# Design review: an antibody Fv against Boletus edulis lectin

The binder covered a surface of Boletus edulis lectin made up of the amino terminus, nearby strands and several loops rich in glycine and asparagine. All structures and outcomes here were computed predictions, untested by experiment.

Target sequence: TYSITLRVFQRNPGRGFFSIVEKTVFHYANGGTWSEAKGTHTLTMGGSGTSGVLRFMSDKGELITVAVGVHNYKRWCDVVTGLKPEETALVINPQYYNNGPRAYTREKQLAEYNVTSVVGTRFEVKYTVVEGNNLEANVIFS

Starting Fv: VH: QITLKESGPTLVKPTQTLTLTCTVSGFSLTEYDVNWIRQPPGKALEWLGVINWYDDKGYNAAFMSRLTITKDNSKNQVVLTMNNMDPVDTATYYCARENNQHFLDKIDYWGQGTLVTVSS VL: DIQMTQSPSSLSASVGDRVTITCKASQDVSNNLAWYQQKPGKAPKLLIYDATSRYTGVPDRFSGSGYGTDFTFTISSLQPEDIATYFCQQKYSHPYTFGQGTKLEIK

The predicted pose of the binder on its target:
């Protein structure tokens, strides 16, 4: 069993305030769930091979996804920006699997990732607890 | 009836490759993880690695350069391959089921084990 | 790697005695600890998981306690069939690691 606890920080959000509009889990057995407590979001997974995606939308309409999971018993993460409304977390989460267009990103097993969108918003995911069964990461919008 | 059974050679010469097969019954390899664990004579158990229900693999760093775990879900078999065997690798080798359902993560069923002796 | 230090290494007790075995982890493992029984020539059997929970079919005389780094396994009233080696195992992170074991004998 693995958990990934995310803390979300929105610093000087000149690009608007982001809210979660969709949560997904993708796995092949043993399930997984998102839970929320006091500004944190925890993905609990039956084991390695599971992931989840949070889709965020700003009050100015900017859409992005944050993906986190465990592959071969190591954490991974990704951020996808510039999303159209039809590019939902439900569509994106499976794309990390079955030789899909994002499988390579999962396989990198990154402990951090950052990107700046075309409208100038910077997104960062960084694990602060990078090993063990109880992982922690910060998600930073700036 | 949940069972696991290790099979393979009991005597291996130094530098040879060990191949052990764990045959399981009473549960599906698509639902449960299988760990390989060994016990050198008179010493503590050592975890070697795991292959899970999704075919993700985890290895003990001390062995990962010479260790491969694979499985065939349809044959109910998990295979351990360990290269470049040395006399210090003499041990009883176990396969063991790990149950992760309901997030409980417990190693609940073990095979009887097979003693592998590495000597000239 | 997380090291598990178990004590005592051996123990001799009479039927009916209370037996206590300790296990110390080299770092905080929360409640991610299991206890096993291994009789000579046999595979290990799970007794306690999550530090305190008895596995299905395990008699009430077996119990576990502790959290973090210090854990205790207790047999409240030793029975003749309890002759075995007992060991702890952490499941906090890979590699899973085991204590050296405590060999229990009946006087």
């Amino acid at each position: 069993t693995y958990s990934i606890t995310l803390r979300v920080f929105q610093r000087n959000p000149g690009r608007g305030f982001f809210s979660i509009v969709e949560k997904t889990v993708f796995h092949y057995a043993n399930g997984g769930t998102w839970s929320e407590a006091k500004g944190t979001h925890t993905l609990t997974m039956g084991g390695s091979g599971t992931s989840g995606v949070l889709r965020f939308m700003s009050d100015k309409g900017e859409l992005i996804t944050v993906a986190v999971g465990v592959h071969n018993y190591k954490r991974w993460c990704d951020v996808v920006t510039g999303l159209k409304p039809e590019e939902t977390a439900l569509v994106i989460n499976p794309q990390y699997y079955n030789n899909g267009p994002r499988a390579y990103t999962r396989e990198k097993q990154l402990a951090e990732y950052n990107v700046t969108s075309v409208v100038g918003t910077r997104f960062e995911v960084k694990y602060t607890v990078v090993e063990g069964n109880n992982l922690e990461a910060n998600v930073i919008f700036s | 009836q949940i069972t696991l059974k290790e099979s393979g050679p009991t005597l291996v010469k130094p530098t040879q490759t060990l191949t052990l097969t764990c045959t399981v019954s009473g549960f599906s390899l698509t639902e449960y993880d299988v760990n390989w664990i060994r016990q050198p004579p008179g010493k503590a158990l050592e975890w070697l690695g795991v292959i899970n229900w999704y075919d993700d693999k985890g290895y003990n760093a001390a062995f990962m350069s010479r260790l491969t775990i694979t499985k065939d879900n349809s044959k109910n078999q998990v295979v351990l391959t360990m290269n470049n065997m040395d006399p210090v690798d003499t041990a009883t080798y176990y396969c063991a089921r790990e149950n992760n359902q309901h997030f409980l993560d417990k190693i609940d069923y073990w095979g009887q084990g097979t003693l592998v002796t590495v000597s000239s | 790697d997380i090291q598990m230090t178990q004590s005592p290494s051996s123990l001799s007790a009479s039927v009916g005695d209370r037996v206590t075995i300790t296990c110390k982890a080299s770092q905080d493992v929360s409640n991610n600890l299991a206890w096993y029984q291994q009789k000579p020539g046999k595979a290990p059997k799970l007794l306690i998981y999550d530090a305190t929970s008895r596995y299905t079919g395990v008699p009430d005389r077996f119990s576990g306690s502790g959290y973090g780094t210090d854990f205790t396994f207790t047999i409240s009233s030793l029975q003749p069939e309890d002759i075995a080696t007992y060991f702890c195992q952490q499941k906090y992170s890979h590699p899973y690691t085991f204590g050296q074991g405590t060999k229990l004998e009946i006087k």

Binder residues are marked HC (heavy chain) or LC (light chain), and unmarked residues belong to the target. Numbering is sequential along each chain and follows no antibody scheme. Each variant was made from and compared with the reference, the best design at that point.

## 1. HC W53S

HC W53S, in CDR-H2, was predicted to leave the stability of the complex about unchanged. The tryptophan had rested against target A29, N30 and G47, whereas serine only grazed Y28 and A29. Neighbouring HC Y54 gained hydrogen bonds to the backbone of Y28 and A29, which may have compensated. The starting design remained the reference.

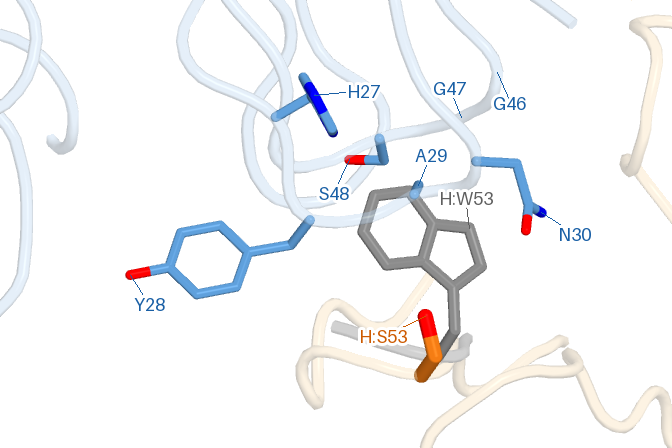
HC W53S is shown by target H27–N30 and G46–S48, with the old side chain gray, the new one orange and target residues blue. Dashes in these pictures mark polar contacts in a single prediction; a bond that most other predictions lack is treated as absent in the text.

## 2. HC F103L and LC Y92D

Together, HC F103L and LC Y92D were predicted to destabilize the complex. Leucine in CDR-H3 still touched target T1 and T44, but lost M45, G46 and the backbone hydrogen bond to T1. The CDR-L3 aspartate preserved backbone bonding to N133 and added a bond to N134. The losses may have outweighed that gain, although the replacements were not separated here.

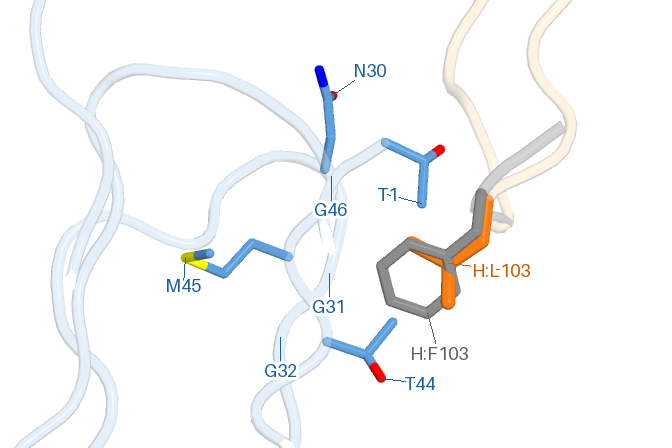
HC F103L is shown with target T1, N30–G32 and T44–G46.

## 3. HC D56S

A large destabilization was predicted for HC D56S. This CDR-H2 aspartate had hydrogen-bonded to target S48 and the backbone of G49 and N72. A carboxylate suits such a cluster of donors, and serine was probably too short to bridge them. The variant could not be placed reliably on the target.

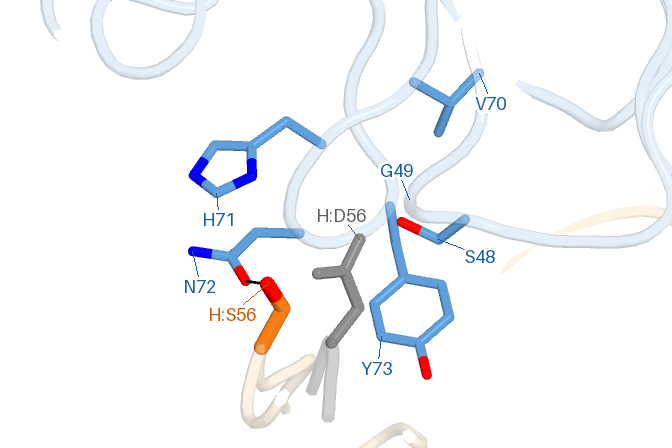
HC D56S is shown with target S48, G49 and V70–Y73.

## 4. HC F103G

HC F103G made no appreciable difference to predicted stability and was not kept. Glycine gave up the ring's contacts with target T44–G46 and scarcely reached T1. New hydrogen bonds, from HC Y54 to H27, the HC N100 backbone to T1 and LC N32 to N133, may have offset the loss.

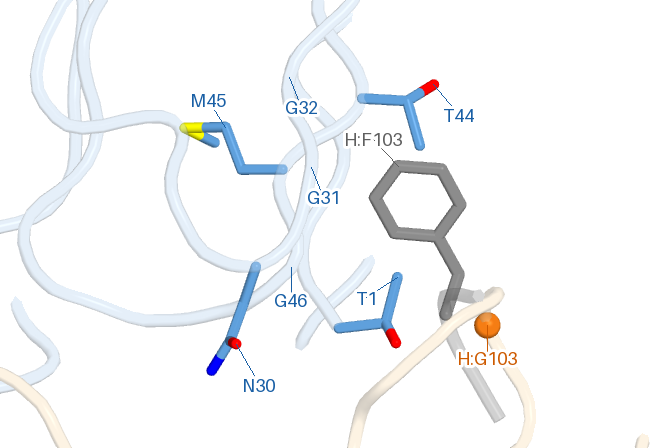
HC F103G appears beside target T1, N30–G32 and T44–G46.

## 5. HC D33M, V50M and D56H

Combining HC D33M, V50M and D56H was predicted to destabilize the complex severely. HC V50 had packed against target Y73, which HC D33 only brushed, and the new pose was too uncertain to interpret. Losing the HC D56 hydrogen bonds was a plausible cause, given variant 3, but either methionine could have contributed.

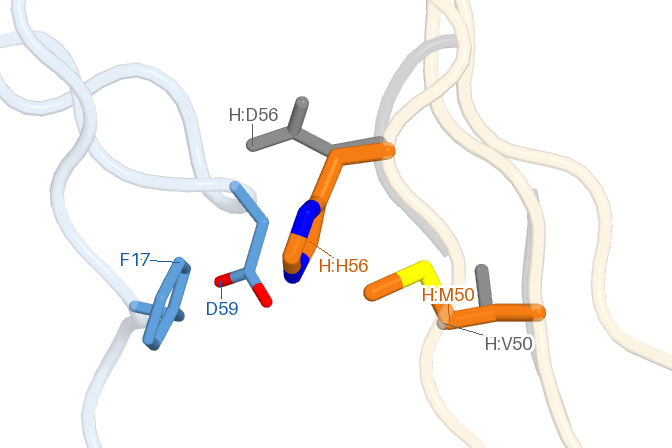
HC D56H and V50M are shown with target F17 and D59, the old binder superimposed on the new pose.

## 6. HC E31N

The CDR-H1 replacement HC E31N was predicted to destabilize the complex. Both side chains made only marginal contact with target N30. Elsewhere, HC W53 traded G47 for H27 and G49, and HC D56 reached H71. These contacts did not explain the result.

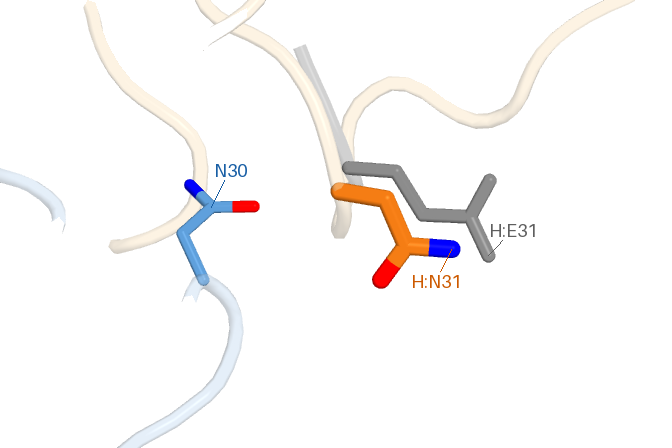
HC E31N is shown beside target N30.

## 7. HC Y54D

HC Y54D was predicted to stabilize the complex and entered the reference. Tyrosine had lain against target G49 and Y97, while aspartate sat against H27. HC W53 exchanged G47 for H27, and HC F103 gained T33. A small acidic side chain may have suited the histidine while letting the adjacent tryptophan settle.

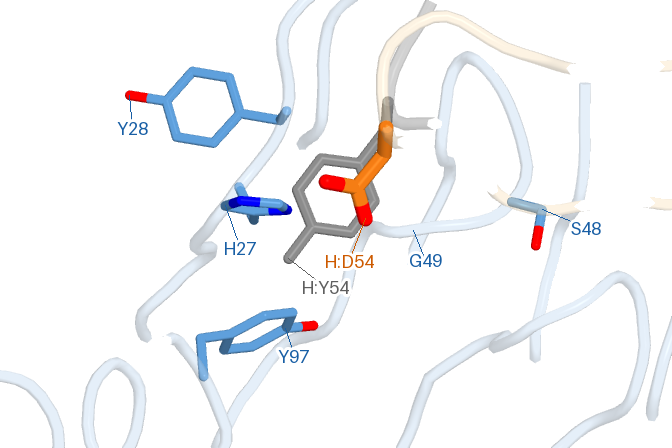
HC Y54D is shown with target H27, Y28, S48, G49 and Y97.

## 8. HC W53S and LC N32H

Pairing HC W53S with LC N32H destabilized the predicted complex. Serine lost the indole's packing against target H27, A29 and G49, only skimming A29 and N30, while the CDR-L1 histidine hydrogen-bonded to N134. Unlike in variant 1, HC Y54 was no longer there to compensate, which may have mattered, though the histidine could also have carried a cost.

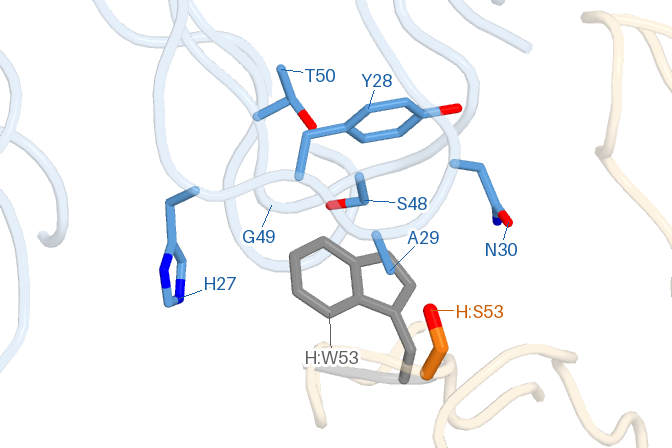
HC W53S appears with target H27–N30 and S48–T50.

## 9. HC W53H, N100T and F103N

The variant carrying HC W53H, N100T and F103N was predicted to destabilize the complex greatly. The tryptophan had covered target H27, A29 and G49, the asparagine had touched N30, and the phenylalanine had spanned T1, G31, T33 and T44–G46. No dependable pose emerged. Making both aromatic residues smaller and more polar may have removed too much packing at once.

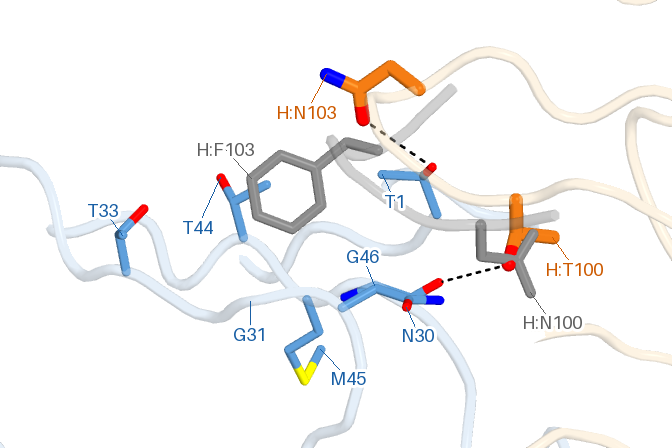
HC F103N and N100T are shown with target T1, N30, G31, T33 and T44–G46.

## 10. LC Y92D

On its own, LC Y92D probably destabilized the modelled complex and was not kept. Tyrosine's packing against target N134 gave way to backbone hydrogen bonds from LC D92 and LC K91 to N133, and HC F103 lost T33. The added bonds apparently did not repay the lost packing.

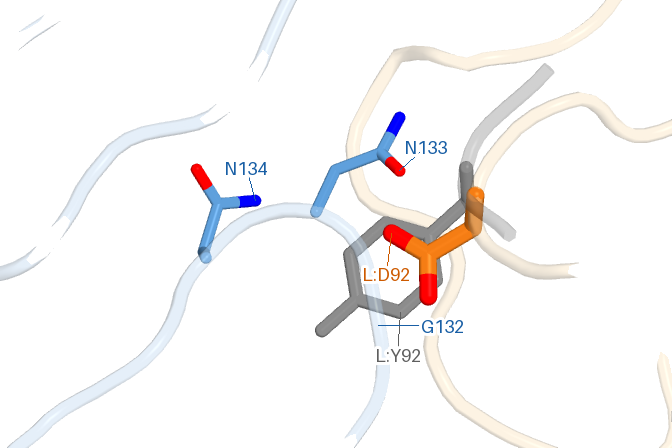
LC Y92D is shown with target G132, N133 and N134.

## 11. LC K91L and S93Y

LC K91L and S93Y were jointly predicted to stabilize the complex, and both were carried forward. Lysine had made no steady contact, whereas leucine bonded to target N133 through its backbone. Serine had hardly reached G132, but tyrosine lay against E131 and G132 and hydrogen-bonded to E131. LC Y92 also gained a bond to N134, although HC F103 lost its bond to T1. Fuller coverage of the E131–N134 loop plausibly explained the pair's benefit.

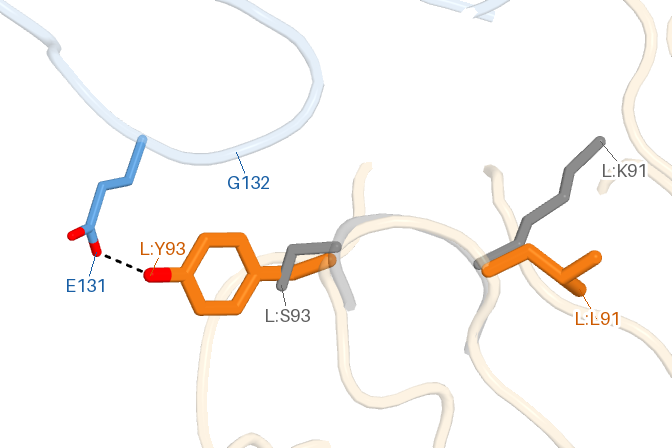
LC S93Y and K91L are shown with target E131 and G132.

## 12. HC Q101L, LC S30H and LC Y92D

Stabilization was predicted for HC Q101L, LC S30H and LC Y92D together, and all three joined the reference. HC position 101 stayed at the fringe of target N30. Histidine packed against N134 and hydrogen-bonded to it, where serine had made no lasting contact. Aspartate maintained bonding to N133 and N134, and HC D105 gained a bond to N133. This polar network seemed well matched to the asparagines, whose amides both donate and accept hydrogen bonds.

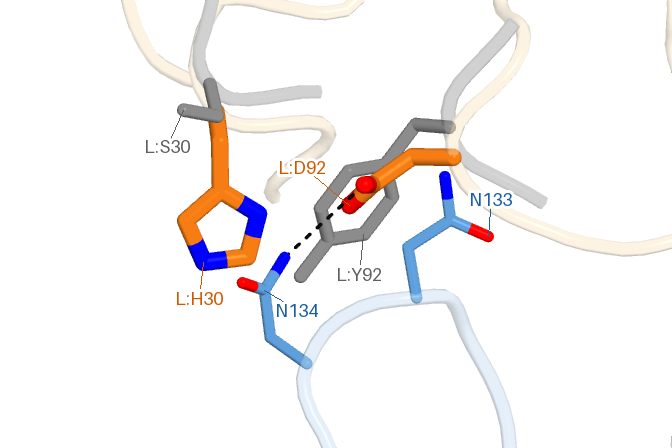
LC Y92D and S30H are shown with target N133 and N134.

## 13. HC F103S

HC F103S was predicted to destabilize the complex slightly. Serine retained target T1 but lost G31 and T44–G46, and LC H30 and LC D92 stopped hydrogen-bonding to N134. A new bond from HC W53 to the S48 backbone may have softened the loss.

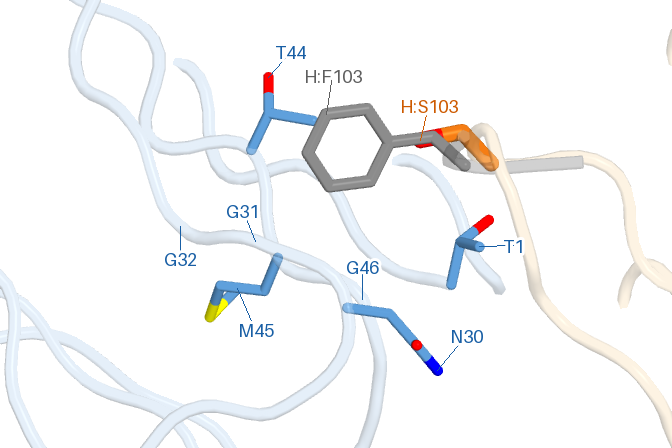
HC F103S is shown with target T1, N30–G32 and T44–G46.

## 14. HC F103L and LC H30N

With HC F103L and LC H30N, the predicted complex was strongly destabilized. Leucine reached only target T1 and T44, and asparagine lost the histidine's hold on N134. The LC D92 bond to N134 and the HC W53 contact with G49 also disappeared. Since shrinking HC F103 alone had cost little, the histidine may have mattered, but a specific penalty for leucine remained possible.

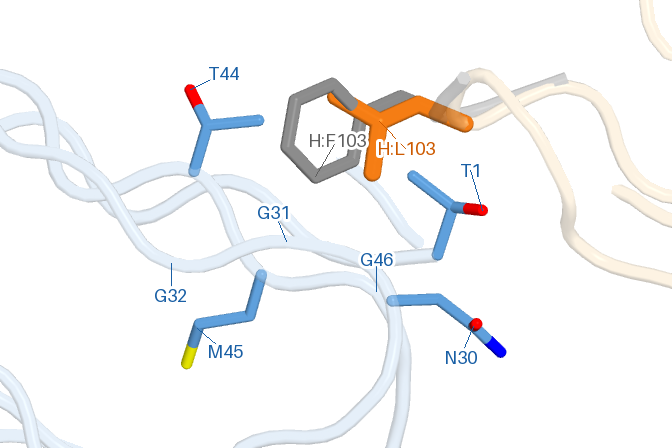
HC F103L appears beside target T1, N30–G32 and T44–G46.

## 15. LC Y96L

A slight stabilization was predicted for LC Y96L, which was kept. Neither residue steadily contacted the target. HC D56 gained packing against H71, while HC N52 lost it against Y73. The effect was presumably indirect, and the contacts offered no clear explanation.

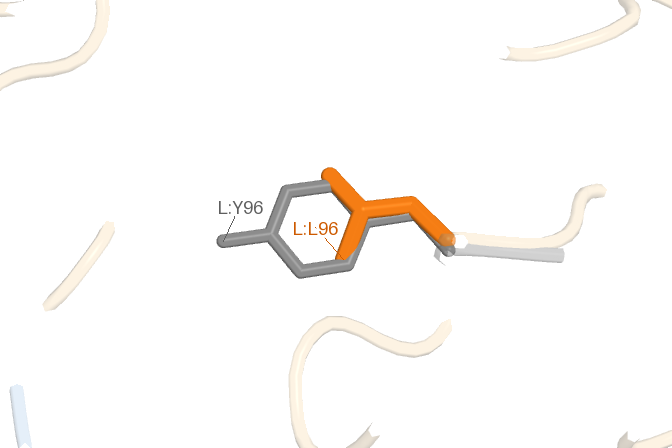
LC Y96L is shown with no target residue near enough to draw.

## 16. LC D92Y

Restoring tyrosine through LC D92Y was predicted to destabilize the complex. The ring packed along target G132–N134, but the hydrogen bond to N134 moved to that residue's backbone, and HC D105 lost its bond to N133. Aspartate was therefore preferred here, unlike in variant 10, suggesting that its value depended on the replacements made in between.

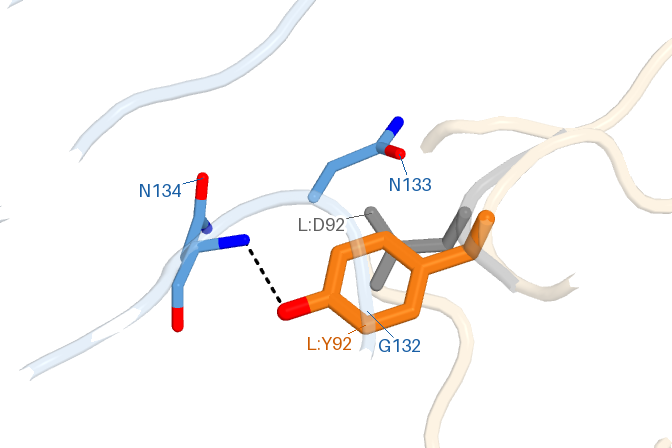
LC D92Y is shown with target G132, N133 and N134.

## The resulting design

Variant 15 was the best overall, with a complex predicted to be far more stable than that of the starting design. It carried HC Y54D and Q101L, together with LC S30H, K91L, Y92D, S93Y and Y96L.

Final Fv: VH: QITLKESGPTLVKPTQTLTLTCTVSGFSLTEYDVNWIRQPPGKALEWLGVINWDDDKGYNAAFMSRLTITKDNSKNQVVLTMNNMDPVDTATYYCARENNLHFLDKIDYWGQGTLVTVSS VL: DIQMTQSPSSLSASVGDRVTITCKASQDVHNNLAWYQQKPGKAPKLLIYDATSRYTGVPDRFSGSGYGTDFTFTISSLQPEDIATYFCQQLDYHPLTFGQGTKLEIK

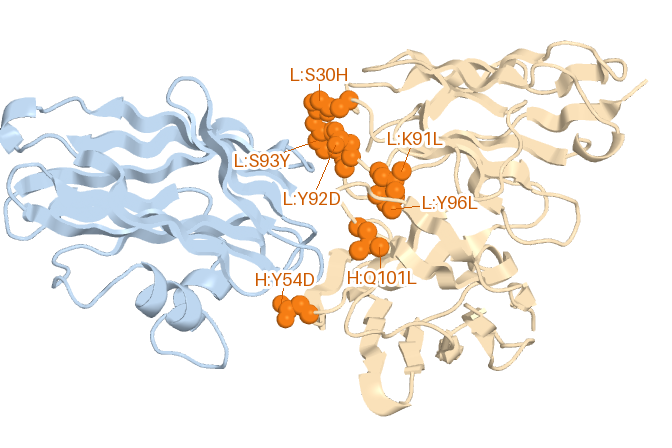
The whole final complex is shown with the target pale blue, the binder pale orange and side chains that differ from the start as orange spheres.

## What the target wants from a binder

In CDR-H2, the predictions favored aspartate at HC 56, bonded to target S48 and the G49 and N72 backbone, and aspartate over tyrosine at HC 54, facing H27. HC D105 held T1 and N133, while HC V50 and LC H94 packed against Y73, although none of these three was varied alone.

Along target E131–N134, the favored combination was LC H30, L91, D92 and Y93, which placed polar partners at the asparagines and an aromatic ring over E131 and G132. These residues arrived in groups, and aspartate at LC 92 was favored only in the later background.

Large aromatic side chains at HC 53 and HC 103 covered the glycine-rich surface. Either could be shrunk alone at little or no predicted cost in the backgrounds tried, but every variant that combined such a change with other replacements fared worse. The predictions argued against those combinations, against HC E31N and, most clearly, against giving up HC D56.